# Reshaping a minibinder, swap by swap

Our target was a nucleotidyltransferase family protein from Nitrososphaerota.

Target sequence: MTQALILAGGRGERLRPITDYVPKPLVPLDNIPLLEWQLRYLQQFDIYDVVICAGYKTELIQNFLNRGRYSQVNISVESEPLGTGGAIKNAANYIHDEFYVLNGDIITDIDINLIKHNHVASVPLRTQFGTLNIKGDSIVEFNEKQIIKDRWINAGIYHFGTDVLKDLPIKGDIERTLFPVWAQKGKLKVAKFPNAKWYSIDSFKDLHKCSSHVRDIITPKSPY

Starting binder: GSEELEEAIMRLFQEMFQSFLEMLKEEDDDDDDDDDEDTEEAQEEFIDQFEKRARALEEELRNQ

Modelled complex:
Amino acid sequence: MTQALILAGGRGERLRPITDYVPKPLVPLDNIPLLEWQLRYLQQFDIYDVVICAGYKTELIQNFLNRGRYSQVNISVESEPLGTGGAIKNAANYIHDEFYVLNGDIITDIDINLIKHNHVASVPLRTQFGTLNIKGDSIVEFNEKQIIKDRWINAGIYHFGTDVLKDLPIKGDIERTLFPVWAQKGKLKVAKFPNAKWYSIDSFKDLHKCSSHVRDIITPKSPY
Amino acid sequence: GSEELEEAIMRLFQEMFQSFLEMLKEEDDDDDDDDDEDTEEAQEEFIDQFEKRARALEEELRNQ
Repeated sequence: MTQALILAGGRGERLRPITDYVPKPLVPLDNIPLLEWQLRYLQQFDIYDVVICAGYKTELIQNFLNRGRYSQVNISVESEPLGTGGAIKNAANYIHDEFYVLNGDIITDIDINLIKHNHVASVPLRTQFGTLNIKGDSIVEFNEKQIIKDRWINAGIYHFGTDVLKDLPIKGDIERTLFPVWAQKGKLKVAKFPNAKWYSIDSFKDLHKCSSHVRDIITPKSPY
Repeated sequence: GSEELEEAIMRLFQEMFQSFLEMLKEEDDDDDDDDDEDTEEAQEEFIDQFEKRARALEEELRNQ
């Protein structure tokens, strides 16, 4: 049975003042906690074996899981900030075999089953402004589209086996430690999702933008 | 205890943010640029009001 880790270790500074009182996973998005949206996303793919990697106000997260009928979900507690790589390694005792990693601020309709072993999910880079291709002082292309062609970003969903654990740092971000090394060795592959809806929730502006769309992105499983 | 405060803060936030979102919908600016000055100003006002009310609630519960 495939497991998932949700990386929820940050303090949520850009969502102050609410995050002075509650951890970021419990901040509501369209009246439902961010963490619950992510649990519903995983349930769309029959992923119920979930570990939350967290260190800030984790007792509140546990209370939420118990009241929300998610008592089977485990919390891997970080006693200090470990970074994304350290958080995964700290959760090693919960990991049996193949697992997904989901950044705790991502709302998406990416089909997680299409993210194969040792793949990182990716979406196109977006900008609020048109872009220019330039050569010296000359503009050679004026691009009005908000999606930048052929530039791909880390979408914050990974698929690994337990062999990743030995290469993870005790403390440090996976993006600055394991990923560069594995990329140089050809061990890190990309799953591209050019048409996926994808939001990273980091600020009140992100909450506002995503609120009108989230129910179209994350849909409960059909009862039929 | 501290769970009472967090639950109260969550209710306060949900109520205020829902009102904020409804106010933005009444302007009929569904396809506006997210960086427009009116939206940013409204968001800053929301944050300031929420913080004031959250601090008042925290003070009230501490004095019980």

Every structure and binding outcome here was predicted by computer, and nothing was measured.

## 1. M10Y/I47F

We began with M10Y/I47F. Met10, in the binder's first helix, lay against the target's Val22, Leu26 and Pro28, while Ile47, in the second, touched target Phe204.

With these swaps, predicted binding weakened sharply. The mutant could not be placed reliably on the target. Perhaps the rings were too bulky, though we cannot say which mattered.

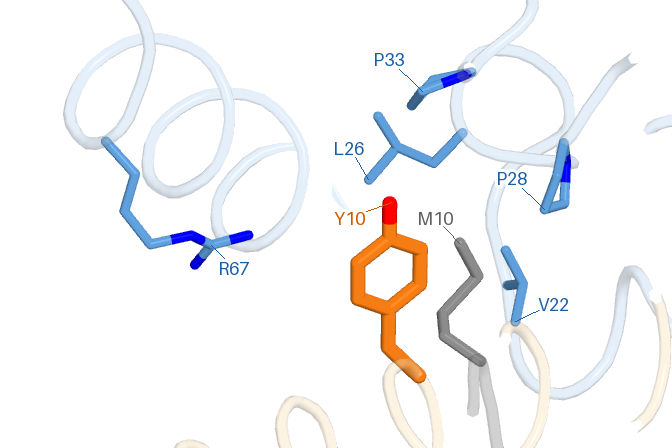
M10Y near target Val22, Leu26 and Pro28, with the old side chain gray, the new one orange and target residues blue. Throughout, dashed lines are the polar contacts of just the one model drawn; some don't hold up in repeat predictions, and the text doesn't count them.

## 2. T39H

Next came T39H, in the second helix, where threonine only grazed the target's His208.

The predicted change in binding was negligible, so we kept the parent. Histidine reached no further, suggesting a peripheral position. The binder's acidic loop merely traded contacts with the target's Lys205 and Lys209.

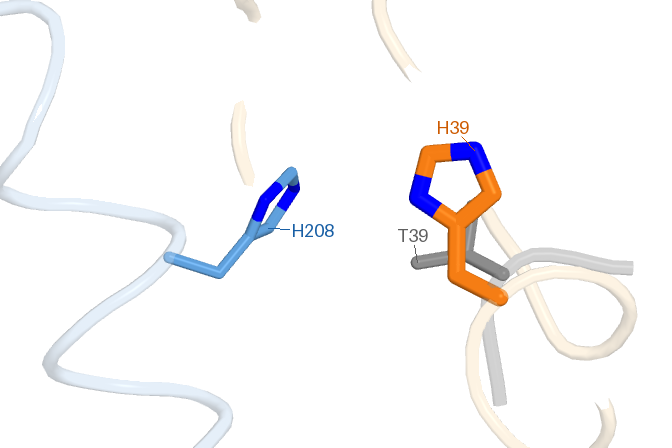
T39H beside target His208.

## 3. F13M/Q18N/F46W

Now consider F13M/Q18N/F46W. The binder's Phe13 nestled among target Ile18, Pro28 and Phe204. Its Gln18 brushed target Asn31, and its Phe46 also met Phe204.

This mutant was predicted to underperform the parent badly, and no dependable complex emerged. Removing one ring and enlarging another may have spoiled the fit around Phe204, but the swaps were not separated.

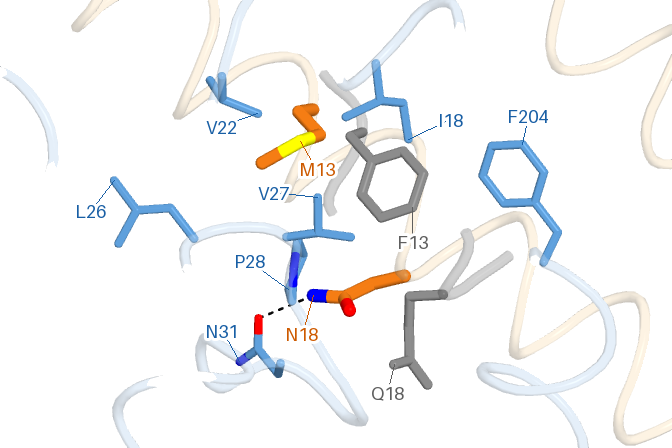
F13M and Q18N, with target residues including Ile18, Pro28, Asn31 and Phe204.

## 4. L5Q/Q14F/A54M

In L5Q/Q14F/A54M, the original Leu5 and Ala54, one from each binder helix, touched the target's Tyr21. Binder Gln14 rested on target Pro28.

In the model, the mutant appeared to bind far less tightly, and its position was uncertain. A polar group and extra bulk beside Tyr21 are plausible culprits, as is the new ring at 14.

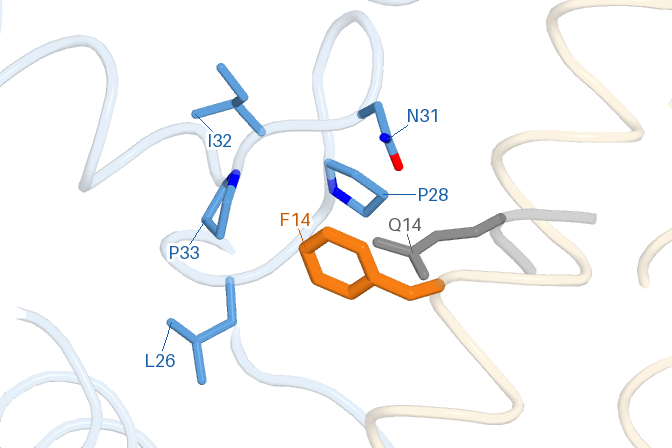
Q14F near target Leu26, Pro28 and Asn31.

## 5. I9V/Q14I/Q18G

I9V/Q14I/Q18G lay entirely in the first helix, where Ile9 touched target Tyr21, Gln14 touched target Pro28, and Gln18 skimmed target Asn31.

With these swaps, predicted binding weakened. The new residues kept those partners, but the binder shifted. Its Leu5 left Tyr21, its Met10 left Pro28, and its Arg11 approached the target's like-charged Arg67. Glycine tends to destabilize helices and might explain the movement, though it was never tried alone.

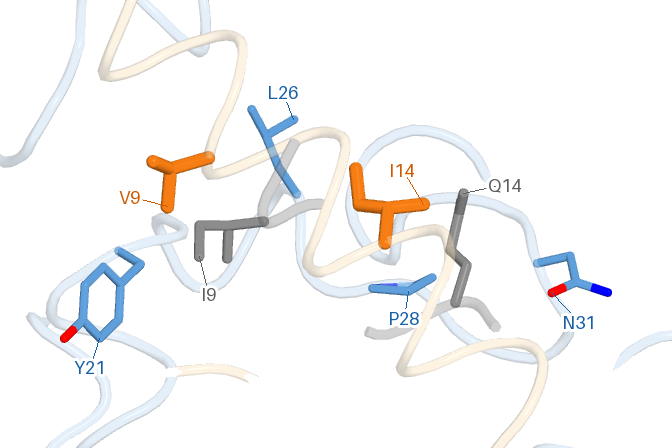
Q14I and I9V, with target Tyr21, Leu26, Pro28 and Asn31.

## 6. L21R

L21R sat late in the first helix, where leucine leaned on the target's His208.

The predicted change in binding was an increase, and this mutant became the parent. Arginine still lay against His208, but also reached target Ser211 and hydrogen-bonded to His208 and Ser212. Binder Phe13 and Phe17 picked up target Val27 and Phe204, respectively. Why arginine? Probably because its long stem preserved the packing while its tip served a polar patch.

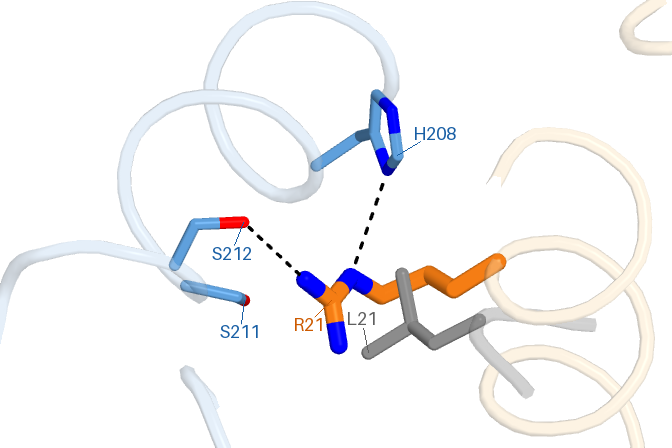
L21R with target His208, Ser211 and Ser212.

## 7. M10Q/D34L

We then came to M10Q/D34L. Binder Met10 touched target Val22, Leu26 and Pro28. Asp34, in the binder's loop, lay against target Lys205 and formed a salt bridge with Lys209.

The mutant was predicted to perform like the parent, which we retained. Gln10 kept Val22 and hydrogen-bonded to the backbone of Leu26, while Leu34 found no lasting partner. Either the loop's salt bridge mattered little, or gains offset losses.

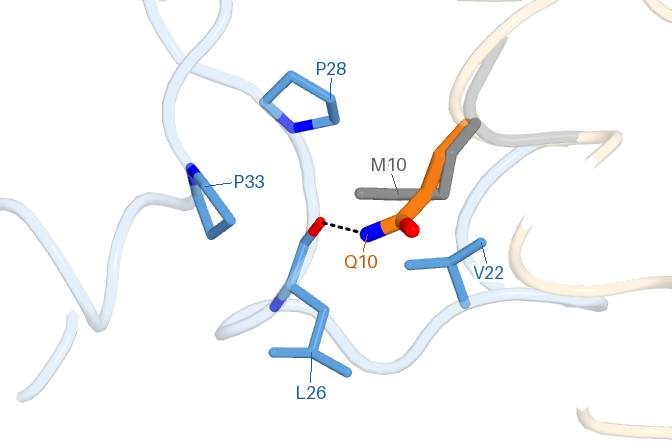
M10Q with target Val22, Leu26 and Pro28.

## 8. S2E

S2E took us to the start of the first helix, where serine scarcely reached the target's Leu60.

The modelled binder appeared to bind just as tightly, so the parent stayed. Glu2 packed against Leu60 and formed a salt bridge with target Lys57, but also approached target Glu59. That repulsion may have cancelled the benefit.

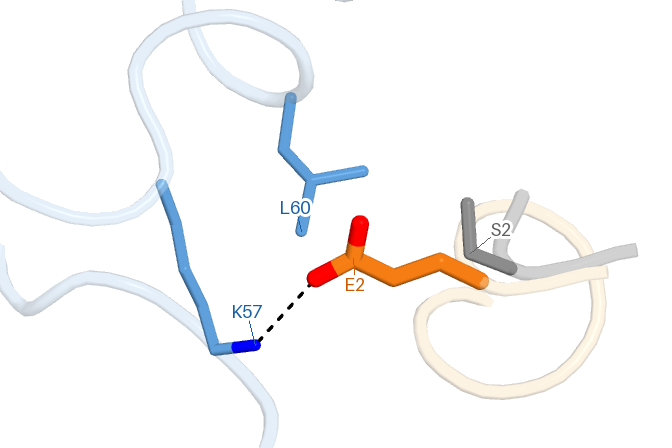
S2E with target Lys57 and Leu60.

## 9. I9L/Q14N/D30N

In I9L/Q14N/D30N, the binder's Ile9 had been touching target Tyr21, and its Gln14 target Pro28. Its loop residue Asp30 had no regular partner.

With these swaps, predicted binding weakened greatly. Leu9 and Asn14 kept their partners, and Asn14 added target Asn31. However, binder Leu5 lost Tyr21, Phe17 lost target Phe204, and Arg21 lost its hydrogen bond to target His208. The first helix may have sat less well, though these contacts hardly explain so large a drop.

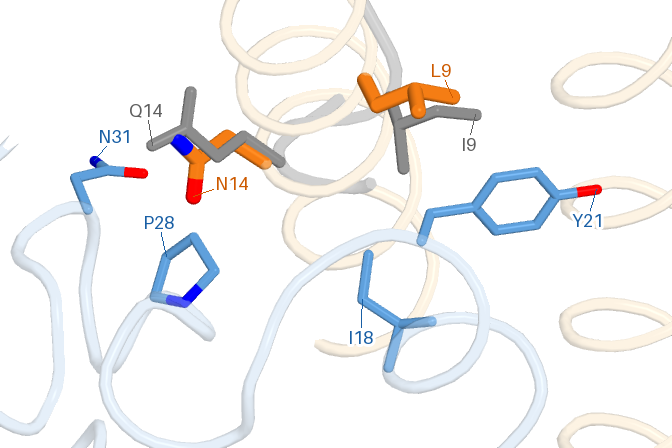
Q14N and I9L, with target Ile18, Tyr21, Pro28 and Asn31.

## 10. E7Q/Q14I/D33E

Next was E7Q/Q14I/D33E. In the parent, Glu7 only brushed target Arg67, Gln14 lay on target Pro28, and the loop's Asp33 made no persistent contact.

Predicted binding showed an increase, and we carried all three swaps forward. Gln7 settled against Arg67, Ile14 spanned Pro28 and target Asn31, and Glu33 remained free. Isoleucine plausibly suited proline's nonpolar ring, but it had also appeared in the weaker fifth mutant, so it cannot take sole credit.

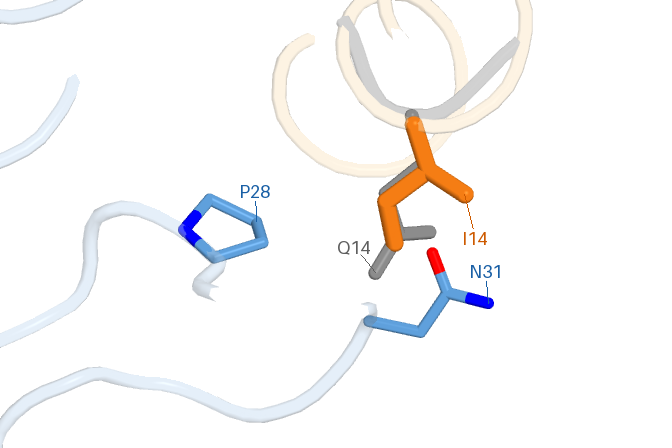
Q14I with target Pro28 and Asn31.

## 11. E26S/D31Q/D32K

E26S/D31Q/D32K lay in the binder's loop. Glu26 hydrogen-bonded to target Ser212, Asp31 grazed target Lys145 and Lys209, and Asp32 formed a salt bridge with Lys145.

This mutant was predicted to match the parent and was set aside. None of the new residues held a stable contact. Presumably these exposed interactions, made from a flexible loop, had contributed little.

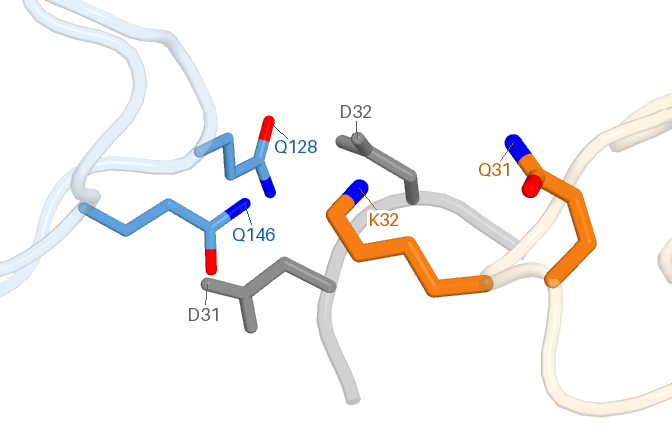
D31Q and D32K near target Gln128 and Gln146, with the old binder laid onto the new pose.

## 12. F13W/F17L

F13W/F17L brought us back to the first helix. Phe13 touched the target's Ile18, Pro28 and Phe204, and Phe17 its Phe204, Leu207 and His208.

In the prediction, the binder appeared to bind much less tightly. Trp13 kept the same partners, but Leu17 retained only Phe204, and binder Arg21 lost its hydrogen bond to His208. Leucine was probably too short, although tryptophan's bulk could also have displaced the helix.

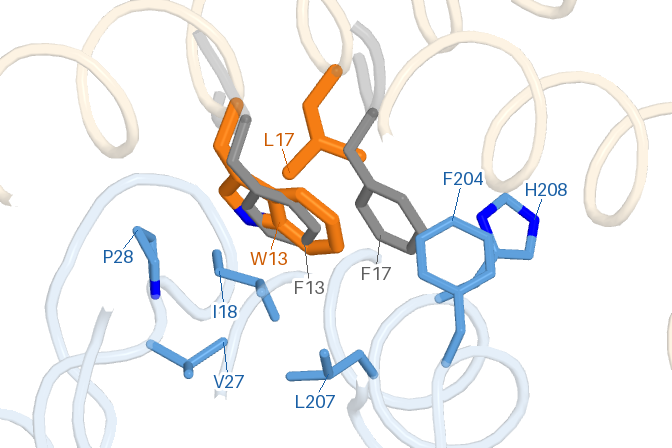
F13W and F17L, with target residues including Ile18, Pro28, Phe204, Leu207 and His208.

## 13. F50L

F50L replaced a second-helix ring that covered the target's Pro17 and Ile18.

With this swap, predicted binding held steady, and the parent remained. Leucine gave up Ile18 but kept Pro17, while the backbone of binder Asp34 gained a hydrogen bond to target Lys205. A smaller nonpolar side chain apparently sufficed here.

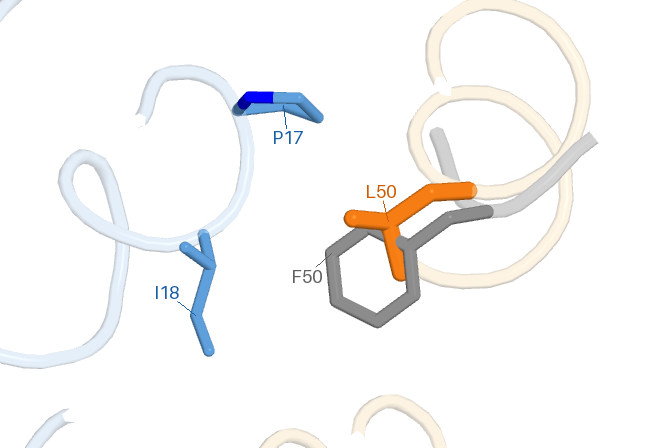
F50L with target Pro17 and Ile18.

## 14. S2E/I9V

S2E/I9V paired two familiar swaps. Binder Ser2 lightly touched target Leu60, and Ile9 lay against target Tyr21 and Val22.

The predicted change was an increase in binding, giving us a new parent. Glu2 again engaged Leu60 and target Lys57. Val9 kept Tyr21, while binder Glu6 took over Val22 and lost a salt bridge to target Arg67. Perhaps the smaller valine let the helix settle. Still, S2E alone had been neutral on an earlier parent, and I9V was never isolated.

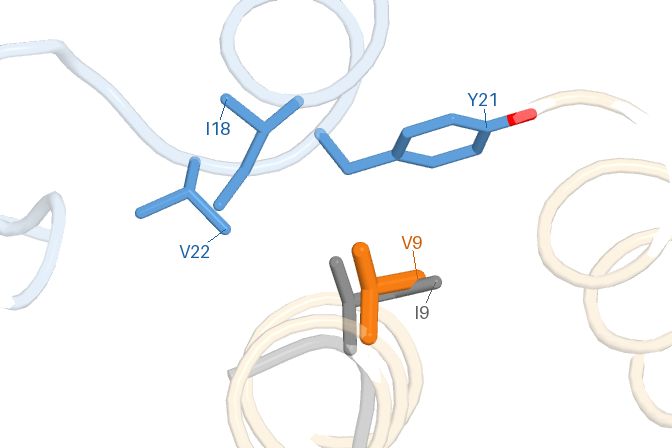
I9V with target Ile18, Tyr21 and Val22.

## 15. E2W

E2W replaced the binder glutamate that paired with target Lys57 and rested on Leu60.

This mutant was predicted to underperform the parent, so we dropped it. Tryptophan made only glancing contact with Lys57 and left Leu60. It seemingly forfeited the charge pairing without finding anywhere to bury its ring.

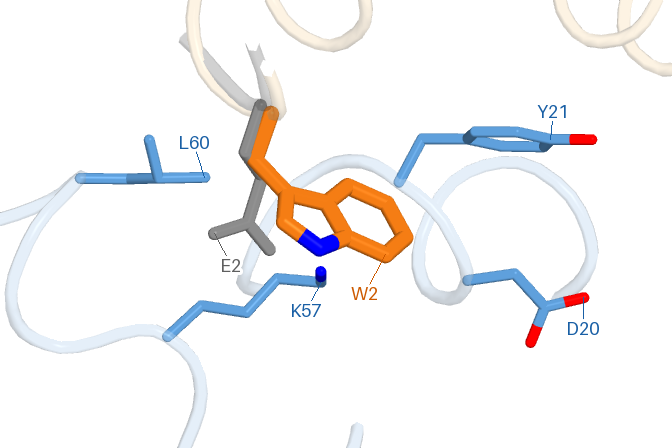
E2W with target Asp20, Tyr21, Lys57 and Leu60.

## What this target wants

The best design was the fourteenth mutant, carrying S2E/E7Q/I9V/Q14I/L21R/D33E. It was predicted to bind far better than the starting binder, with a confidently modelled interface.

Final binder: GEEELEQAVMRLFIEMFQSFREMLKEEDDDDDEDDDEDTEEAQEEFIDQFEKRARALEEELRNQ

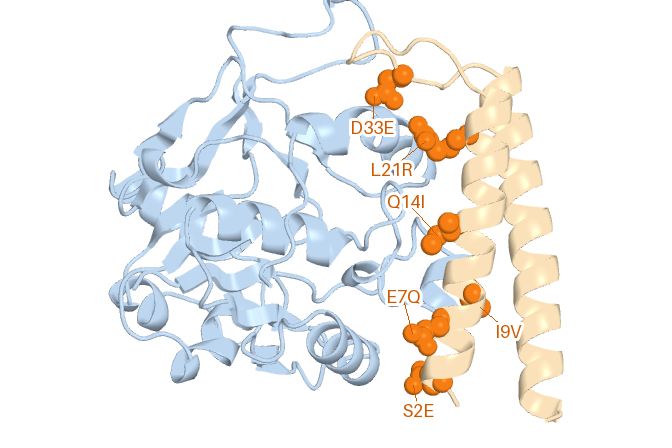
The final complex, with the target pale blue, the binder pale orange and side chains that differ from the start as orange spheres.

So what did the predictions favor? First, a nonpolar core. Binder Phe13, Phe17, Phe46 and Ile47 covered the target surface formed by Ile18, Pro28, Phe204, Leu207 and His208. Binder Leu5, Val9 and Ala54 met target Tyr21, while Met10 and Ile14 met Pro28. Position 50 accepted leucine or phenylalanine against target Pro17, and position 10 tolerated glutamine in one paired swap.

Second, they favored long polar side chains around the rim. The clearest case was binder Arg21, reaching target His208, Ser211 and Ser212. In the final model, binder Glu2, Glu3 and Arg55 also paired with target Lys57, Arg67 and Asp20, respectively, and binder Glu58 hydrogen-bonded to Tyr21. The loop charges we varied seemed largely dispensable.

Finally, the predictions argued against tryptophan at binder position 2. More tentatively, since these swaps came in groups, they discouraged replacing Phe13 or Phe17, adding larger rings at 10, 14, 46 or 47, changing Leu5 or Ala54, combining Leu9 with Asn14, and putting glycine in the first helix.